Biochemist: The target is a Bacteriophage T5 Orf172 DNA-binding domain-containing protein from Gammaproteobacteria: MVNTAQPTSIADIAYGNVYVMTHSFFSDVIKIGCTPNDPIQHAMTLSANTIGDYTLVFSLQCKNPCNVKKQIRQYLHAKAYVNEFYQVPAEVAERLLKREALRIPMLIDV

The starting design is a 94-residue minibinder: QEEEWWDDDDDNRFAQLLELAMAALRYFRRNKSNSRRRRRIIRMIIRMLQEALENEEDDEEIEESWDPDYSKKNPIFRKLLKILLKLLEEVDED

Predicted structure:
Amino acid sequence: MVNTAQPTSIADIAYGNVYVMTHSFFSDVIKIGCTPNDPIQHAMTLSANTIGDYTLVFSLQCKNPCNVKKQIRQYLHAKAYVNEFYQVPAEVAERLLKREALRIPMLIDV
Amino acid sequence: QEEEWWDDDDDNRFAQLLELAMAALRYFRRNKSNSRRRRRIIRMIIRMLQEALENEEDDEEIEESWDPDYSKKNPIFRKLLKILLKLLEEVDED
Repeated sequence: MVNTAQPTSIADIAYGNVYVMTHSFFSDVIKIGCTPNDPIQHAMTLSANTIGDYTLVFSLQCKNPCNVKKQIRQYLHAKAYVNEFYQVPAEVAERLLKREALRIPMLIDV
Repeated sequence: QEEEWWDDDDDNRFAQLLELAMAALRYFRRNKSNSRRRRRIIRMIIRMLQEALENEEDDEEIEESWDPDYSKKNPIFRKLLKILLKLLEEVDED
């Protein structure tokens, strides 16, 4: 469904969370994802399914959070480390998430 | 393009483990600043992969016996394990 975020009524809007997490193995690599669940609980679930620990750094409840993640992924494409992991400062990812979730115009890189 | 709305359903647990292991491998080839911590983490990943291979051999997951291509998990895990063991050896030299 390219660019057809389909015409949606309010009842069709998906709400959830977009998030930034760190993992205890890394010092300068983050994971960006989306979840319908509480982000703190989500970090605990991910940690239970793997080794080390995921720690929530930032999350934002928003409309269509997975679309927000997808848009941010496009901005970070050249910095993609492995799939959902990115070598960027968490505060950069936080700013991008806030702007994309609020649909702020692109005035960010000066 | 249609994409899963959510990152982490049950079908992605293997991919998450593999993704983490690959990320760690790439990270520790570049970062040699703490060889003791790096060795410990690599050993933890090796143990996790060995346990995953053991569970596959025990055939505890019926869903995986339904698809013959699920045996591909073992070759991928074995290759990653071999690379991680080599990386652990190289860290000791530096």

Where do they meet?

Structural biologist: The binder's first two helices cover the target's Phe25, Phe26, Ile51 and Phe85, bordered by Asn49 and Tyr81. Its N-terminal loop reaches toward target Cys66 and Lys69. All structures, and all verdicts on stronger, weaker or unchanged binding, are computed rather than measured.

Biochemist: What happens with D7G and A23F?

Structural biologist: Computed binding goes down sharply. Binder Asp7 forms a salt bridge with target Lys69, which glycine cannot keep. Binder Ala23 nestles against target Phe26, Val82 and Phe85, where a ring may not fit. No reliable complex emerges, so the starting design remains the current lead.

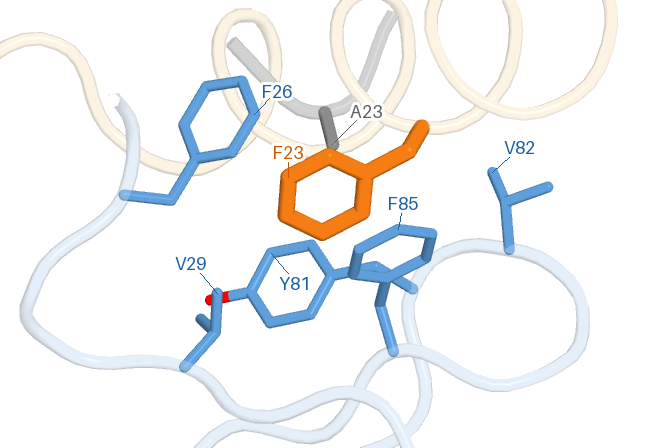
A23F, with the old side chain gray, the new orange, and target Phe26, Val82, Phe85 and their neighbors blue. Dashes in these pictures mark polar contacts in a single prediction; the discussion ignores those that don't recur across predictions.

Biochemist: And W6Y with M44L?

Structural biologist: They are predicted to be tolerated, without displacing the current lead. Binder Tyr6 loses tryptophan's contacts around target Pro36 and Cys66, while binder Leu44 keeps target Ile51 but leaves Phe25. The lost contacts seem dispensable.

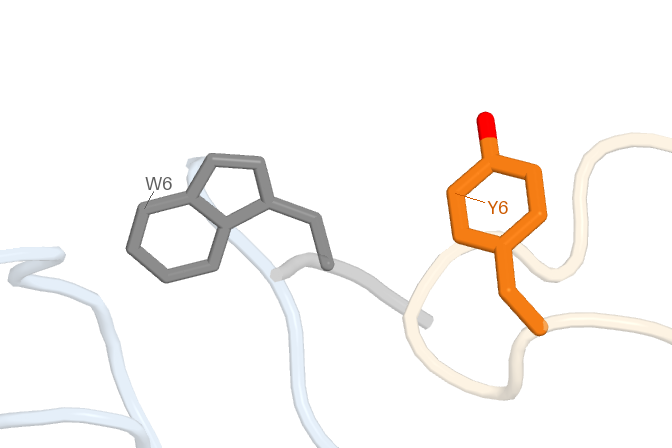
W6Y, with the old binder overlaid on the new pose and no target residue near enough to draw.

Biochemist: How about W6H and L20N?

Structural biologist: This candidate is predicted to impair binding severely, and its placement is uncertain. Binder Leu20 normally sits among target His23, Phe25, Phe26 and Ile51. Since binder position 6 can lose tryptophan, a polar amide in that greasy patch is the likelier problem.

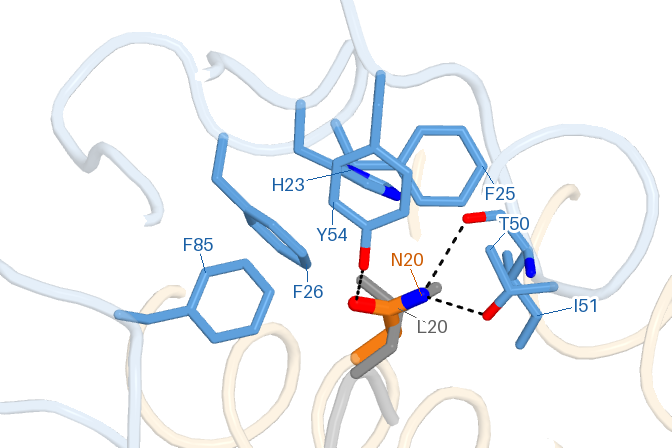
L20N amid target His23, Phe25, Phe26 and Ile51.

Biochemist: What do M48R and Y70R do?

Structural biologist: They are predicted to boost binding greatly, and this becomes the current lead. In binder helix 2, Met48 lies against target Ile51, whereas Arg48 hydrogen-bonds to the backbone of target Asn49 and Thr50. Arginine's long reach and hydrogen-bond donors suit exposed carbonyls. Binder position 70 makes no lasting target contact either way, so Arg48 is the plausible contributor, though the swaps are not separated.

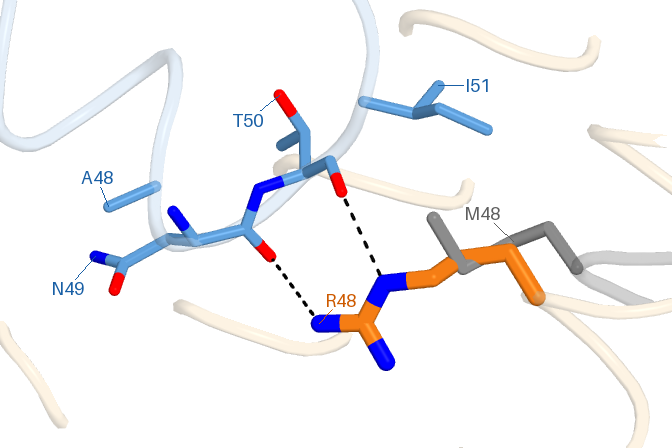
M48R beside target Ala48, Asn49, Thr50 and Ile51.

Biochemist: What about R13S with R48I?

Structural biologist: That pair underperforms badly in silico. Binder Ile48 contacts target Ile51 but cannot make arginine's hydrogen bonds, and binder Ser13 loses Arg13's bond to target Asn49. Both swaps strip polar contacts from the same edge, which may explain the drop.

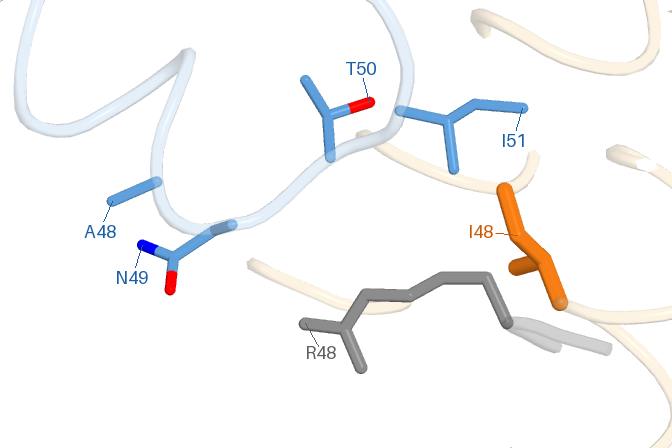
R48I beside target Asn49, Thr50 and Ile51.

Biochemist: And E3M with A23E?

Structural biologist: They are predicted to be very damaging, leaving no dependable pose. Binder Glu3 only grazes target Lys70, so suspicion falls on binder position 23, where glutamate would push bulk and charge against target Phe26 and Phe85.

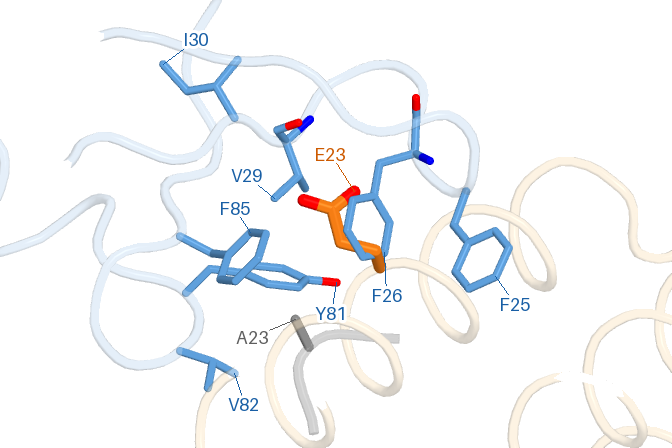
A23E overlaid on the earlier pose, near target Phe26, Val82 and Phe85.

Biochemist: How do L20I and I41M fare?

Structural biologist: Computed binding goes down. Binder Met41 retains isoleucine's contact with target Phe25, but binder Ile20 loses target Phe25 and Ile51 while gaining Thr50. Isoleucine branches closer to the backbone than leucine, so shape may matter alongside hydrophobicity.

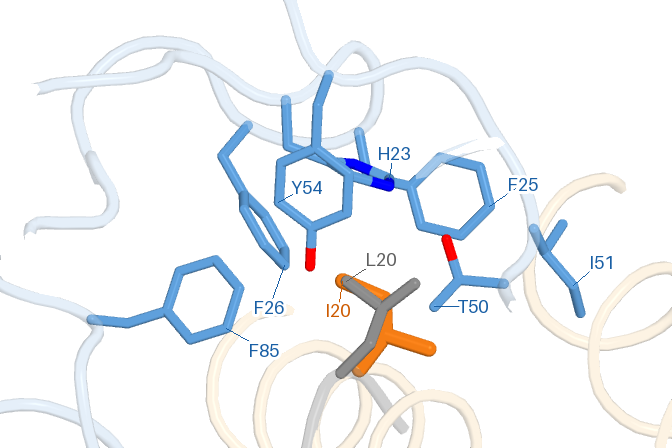
L20I among target Phe25, Phe26, Thr50 and Ile51.

Biochemist: What of E4D and R30M?

Structural biologist: Computed binding holds steady, and neither is kept. Binder Asp4 loses a faint contact with target Cys66. Binder Met30 gives up arginine's hydrogen bond to target Gln87 and merely brushes Tyr81, suggesting that bond contributes little.

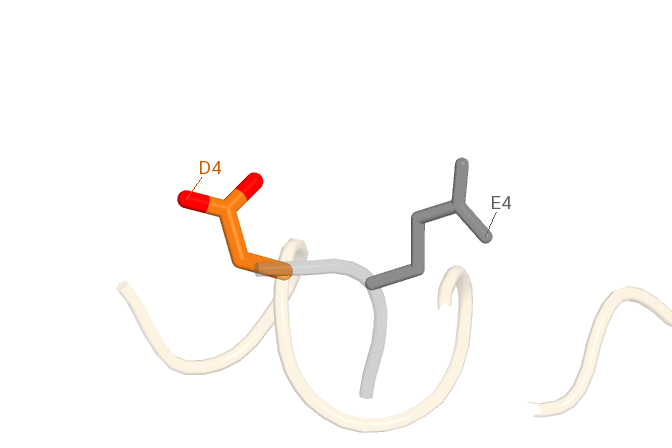
E4D, with no target residue close enough to show.

Biochemist: And L20A with R37K?

Structural biologist: These are predicted to diminish binding greatly. Binder Ala20 hardly reaches the patch leucine fills, probably leaving a cavity. Binder Lys37 also loses arginine's hydrogen bond to the backbone of target Ser24, so both swaps could contribute.

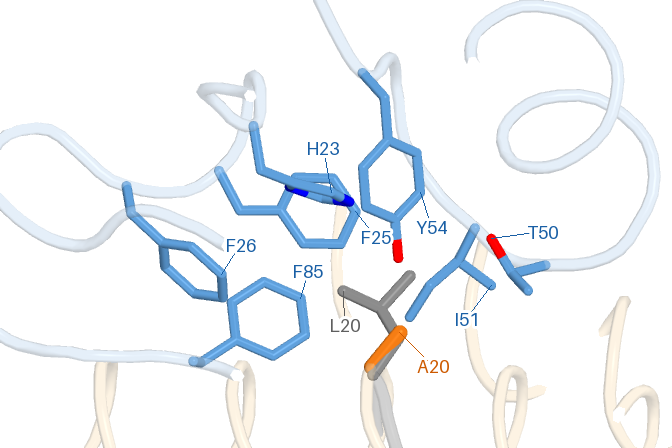
L20A facing target His23, Phe26, Ile51 and Phe85.

Biochemist: What comes of L17I and L20E?

Structural biologist: Computed binding drops steeply, with no trustworthy arrangement to inspect. In the current lead, binder Leu17 rests on target Thr50, a helical turn from binder Leu20. Isoleucine preserves the hydrophobic character at 17, whereas burying a carboxylate at 20 would probably be costly.

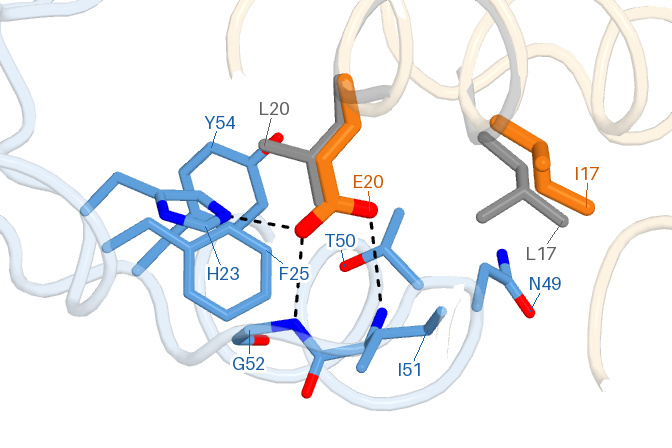
L20E and L17I near target His23, Phe25, Thr50 and Ile51.

Biochemist: How about L20Q with I41F?

Structural biologist: The candidate underperforms heavily in silico and cannot be placed reliably. Glutamine is neutral, so polarity alone may be unwelcome at binder position 20. An effect from enlarging binder Ile41, which touches target Phe25, cannot be excluded.

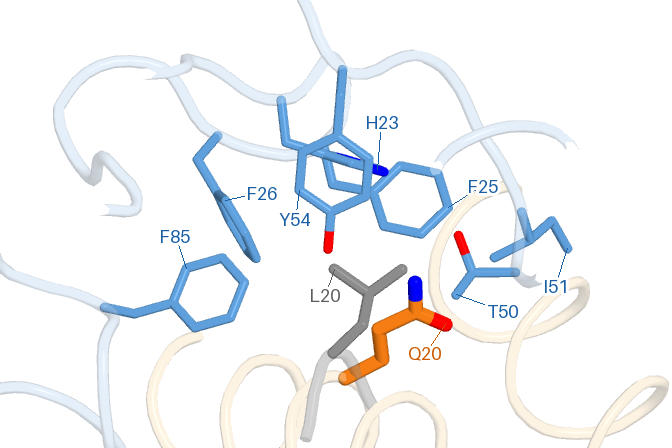
L20Q overlaid on the earlier pose, among target His23, Phe25, Phe26 and Ile51.

Biochemist: And A23Y with R26I?

Structural biologist: They are predicted to impair binding severely. With no credible new pose, only the old contacts offer clues. Tyrosine probably overfills binder Ala23's space against target Phe26, and isoleucine cannot reproduce the hydrogen bond from binder Arg26's side chain to target Tyr81's backbone.

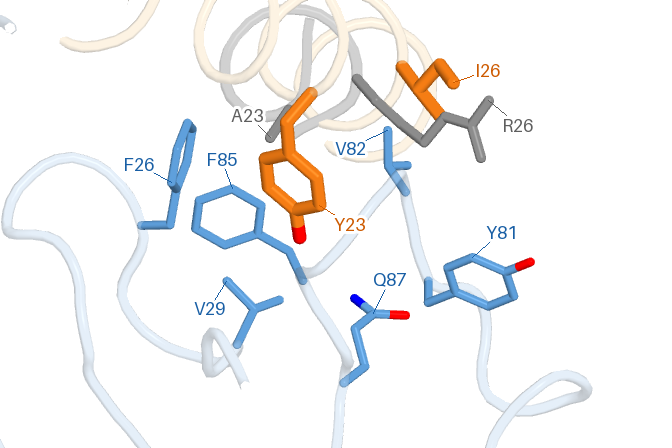
A23Y and R26I near target Phe26, Tyr81, Val82 and Phe85.

Biochemist: What do W6V and Q16Y give?

Structural biologist: Computed binding is essentially unchanged, so the current lead stays. Binder Val6 surrenders tryptophan's broad contact and just skims target Pro36, though binder Trp5 settles against that proline, perhaps compensating. Binder Tyr16 keeps glutamine's contact with target Leu46 but loses its hydrogen bond to Asn49.

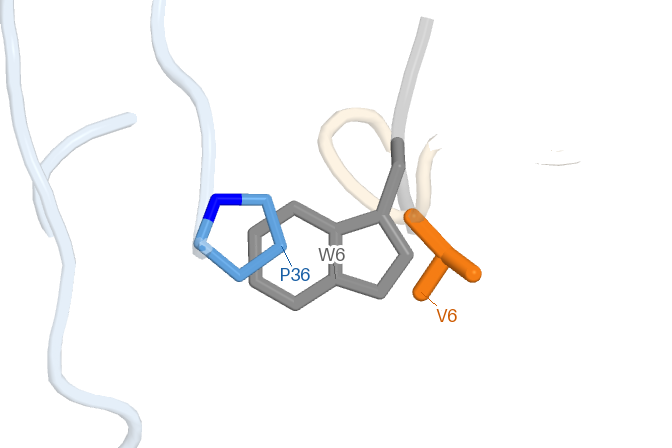
W6V near target Pro36, with the old binder overlaid on the new pose.

Biochemist: And W6F with A23Y?

Structural biologist: This pairing is predicted to be highly damaging, and no convincing complex forms. Binder position 6 accepts tyrosine and valine, making phenylalanine an unlikely culprit. Crowding at binder position 23 is again the simpler inference.

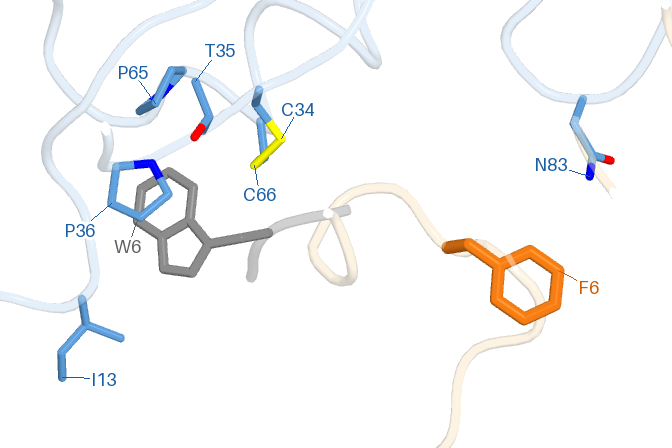
W6F overlaid on the earlier pose, near target Cys34, Pro36, Pro65 and Cys66.

Biochemist: What happens with M22E and R26E?

Structural biologist: They are predicted to improve binding, and both join the current lead. Binder Glu22 preserves methionine's contact with target Val82 and adds a hydrogen bond to Asn83. Binder Glu26 stays against target Tyr81 but loses Arg26's hydrogen bonds. Glutamate's nonpolar stem and polar tip may suit this rim, although neither swap can be credited alone.

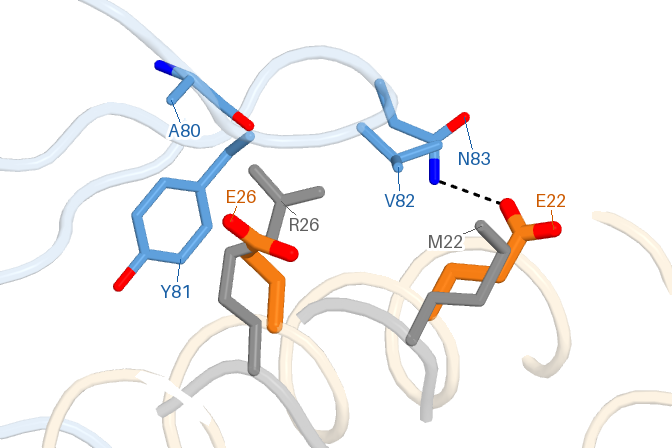
R26E and M22E beside target Tyr81, Val82 and Asn83.

Biochemist: How do L20V and A24G compare?

Structural biologist: They underperform in silico. Binder Val20 loses target Phe26 and Ile51, touching His23, Thr50 and Tyr54. Binder Gly24 lacks the methyl that meets target Phe26, and glycine may also loosen the helix.

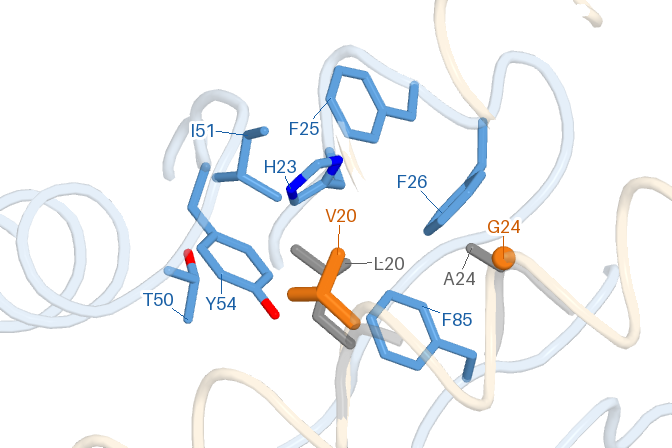
L20V and A24G near target His23, Phe26, Thr50 and Ile51.

Biochemist: What about W5I and I41Y?

Structural biologist: The swaps are predicted to be tolerated, but are not carried forward. Binder Ile5 loses tryptophan's contact with target Ala14. Binder Tyr41 spreads beyond target Phe25 to His23, Ile51 and Gly52, and hydrogen-bonds to Ser24. The contacts do not settle why that brings no net gain.

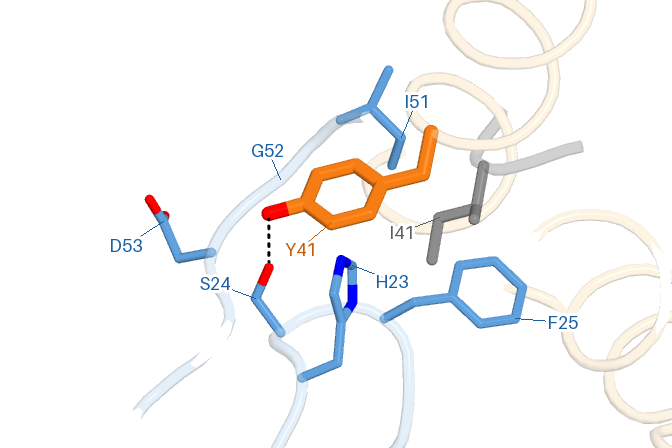
I41Y beside target His23, Ser24, Phe25 and Ile51.

Biochemist: And Y27W with R48L?

Structural biologist: Computed binding falls a long way. Binder Trp27 trades tyrosine's hydrogen bonds with target Ser27 for bonding to Asp28, and leaves Val29. Binder Leu48 keeps target Ile51 but loses the backbone bonds to Asn49 and Thr50. Either loss could matter, and the latter echoes R48I.

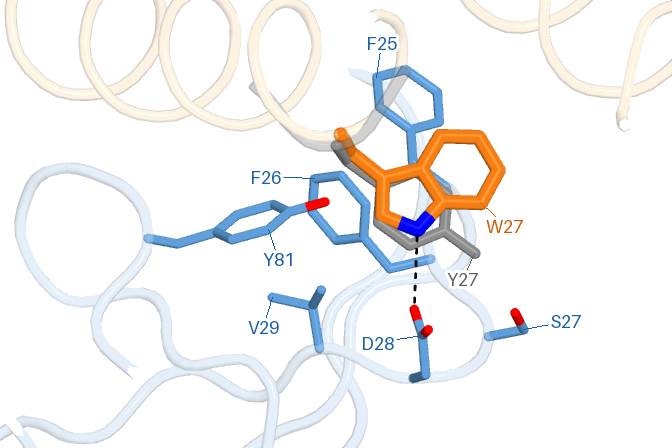
Y27W near target Phe26, Ser27, Asp28 and Tyr81.

Biochemist: What do A24M and R30F do?

Structural biologist: They are predicted to diminish binding substantially. Binder Met24 reaches target Phe25 as well as Phe26, while binder Ile45 shifts from target Phe25 to Ile51. Binder Phe30 retains little of arginine's contact with target Tyr81. Methionine may disturb the fit, but these contacts do not clearly explain so large a drop.

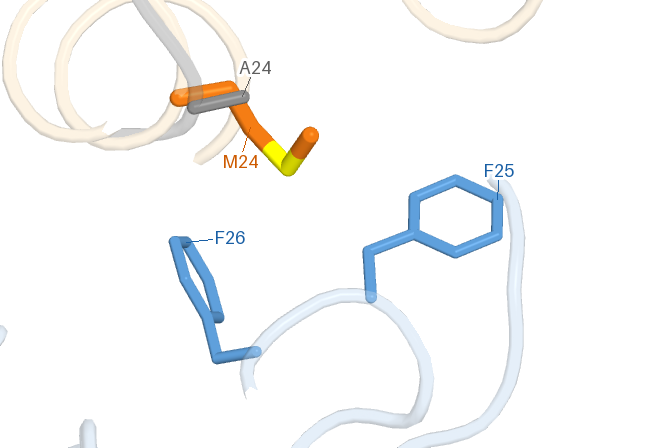
A24M beside target Phe25 and Phe26.

Biochemist: Which design comes out best overall?

Structural biologist: The one carrying M22E, R26E, M48R and Y70R, which far outperforms the start in silico and has a confidently predicted interface: QEEEWWDDDDDNRFAQLLELAEAALEYFRRNKSNSRRRRRIIRMIIRRLQEALENEEDDEEIEESWDPDRSKKNPIFRKLLKILLKLLEEVDED

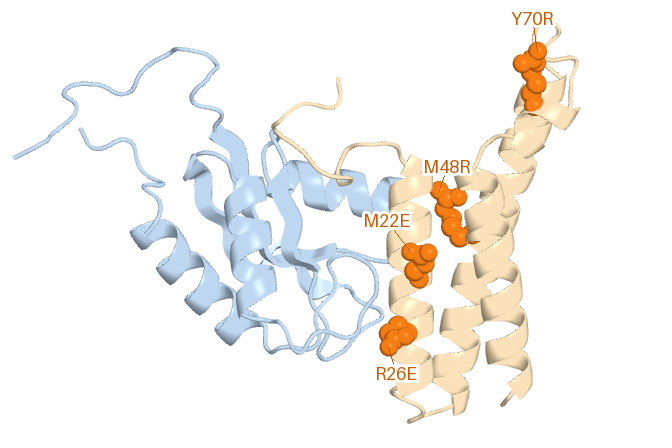
The final complex, with the target pale blue, the binder pale orange and side chains differing from the start as orange spheres.

Biochemist: So what does this target want from a binder?

Structural biologist: The predictions favor a closely fitted hydrophobic center with hydrogen bonds around it, though paired swaps make each preference an inference. Centrally, they favor binder Leu20 against target His23, Phe26 and Ile51, with small alanines at binder positions 23 and 24 over target Phe26.

Around that, they favor binder Arg48 reaching the backbone of target Asn49 and Thr50, binder Tyr27 bonding to target Ser27, and binder Glu22 and Glu26 along target Tyr81 to Asn83. Binder positions 4 to 6, 16, 41 and 44 look more permissive. The changes to avoid are polar, smaller or beta-branched residues at 20, bulk or charge at 23, and purely hydrophobic side chains at 48.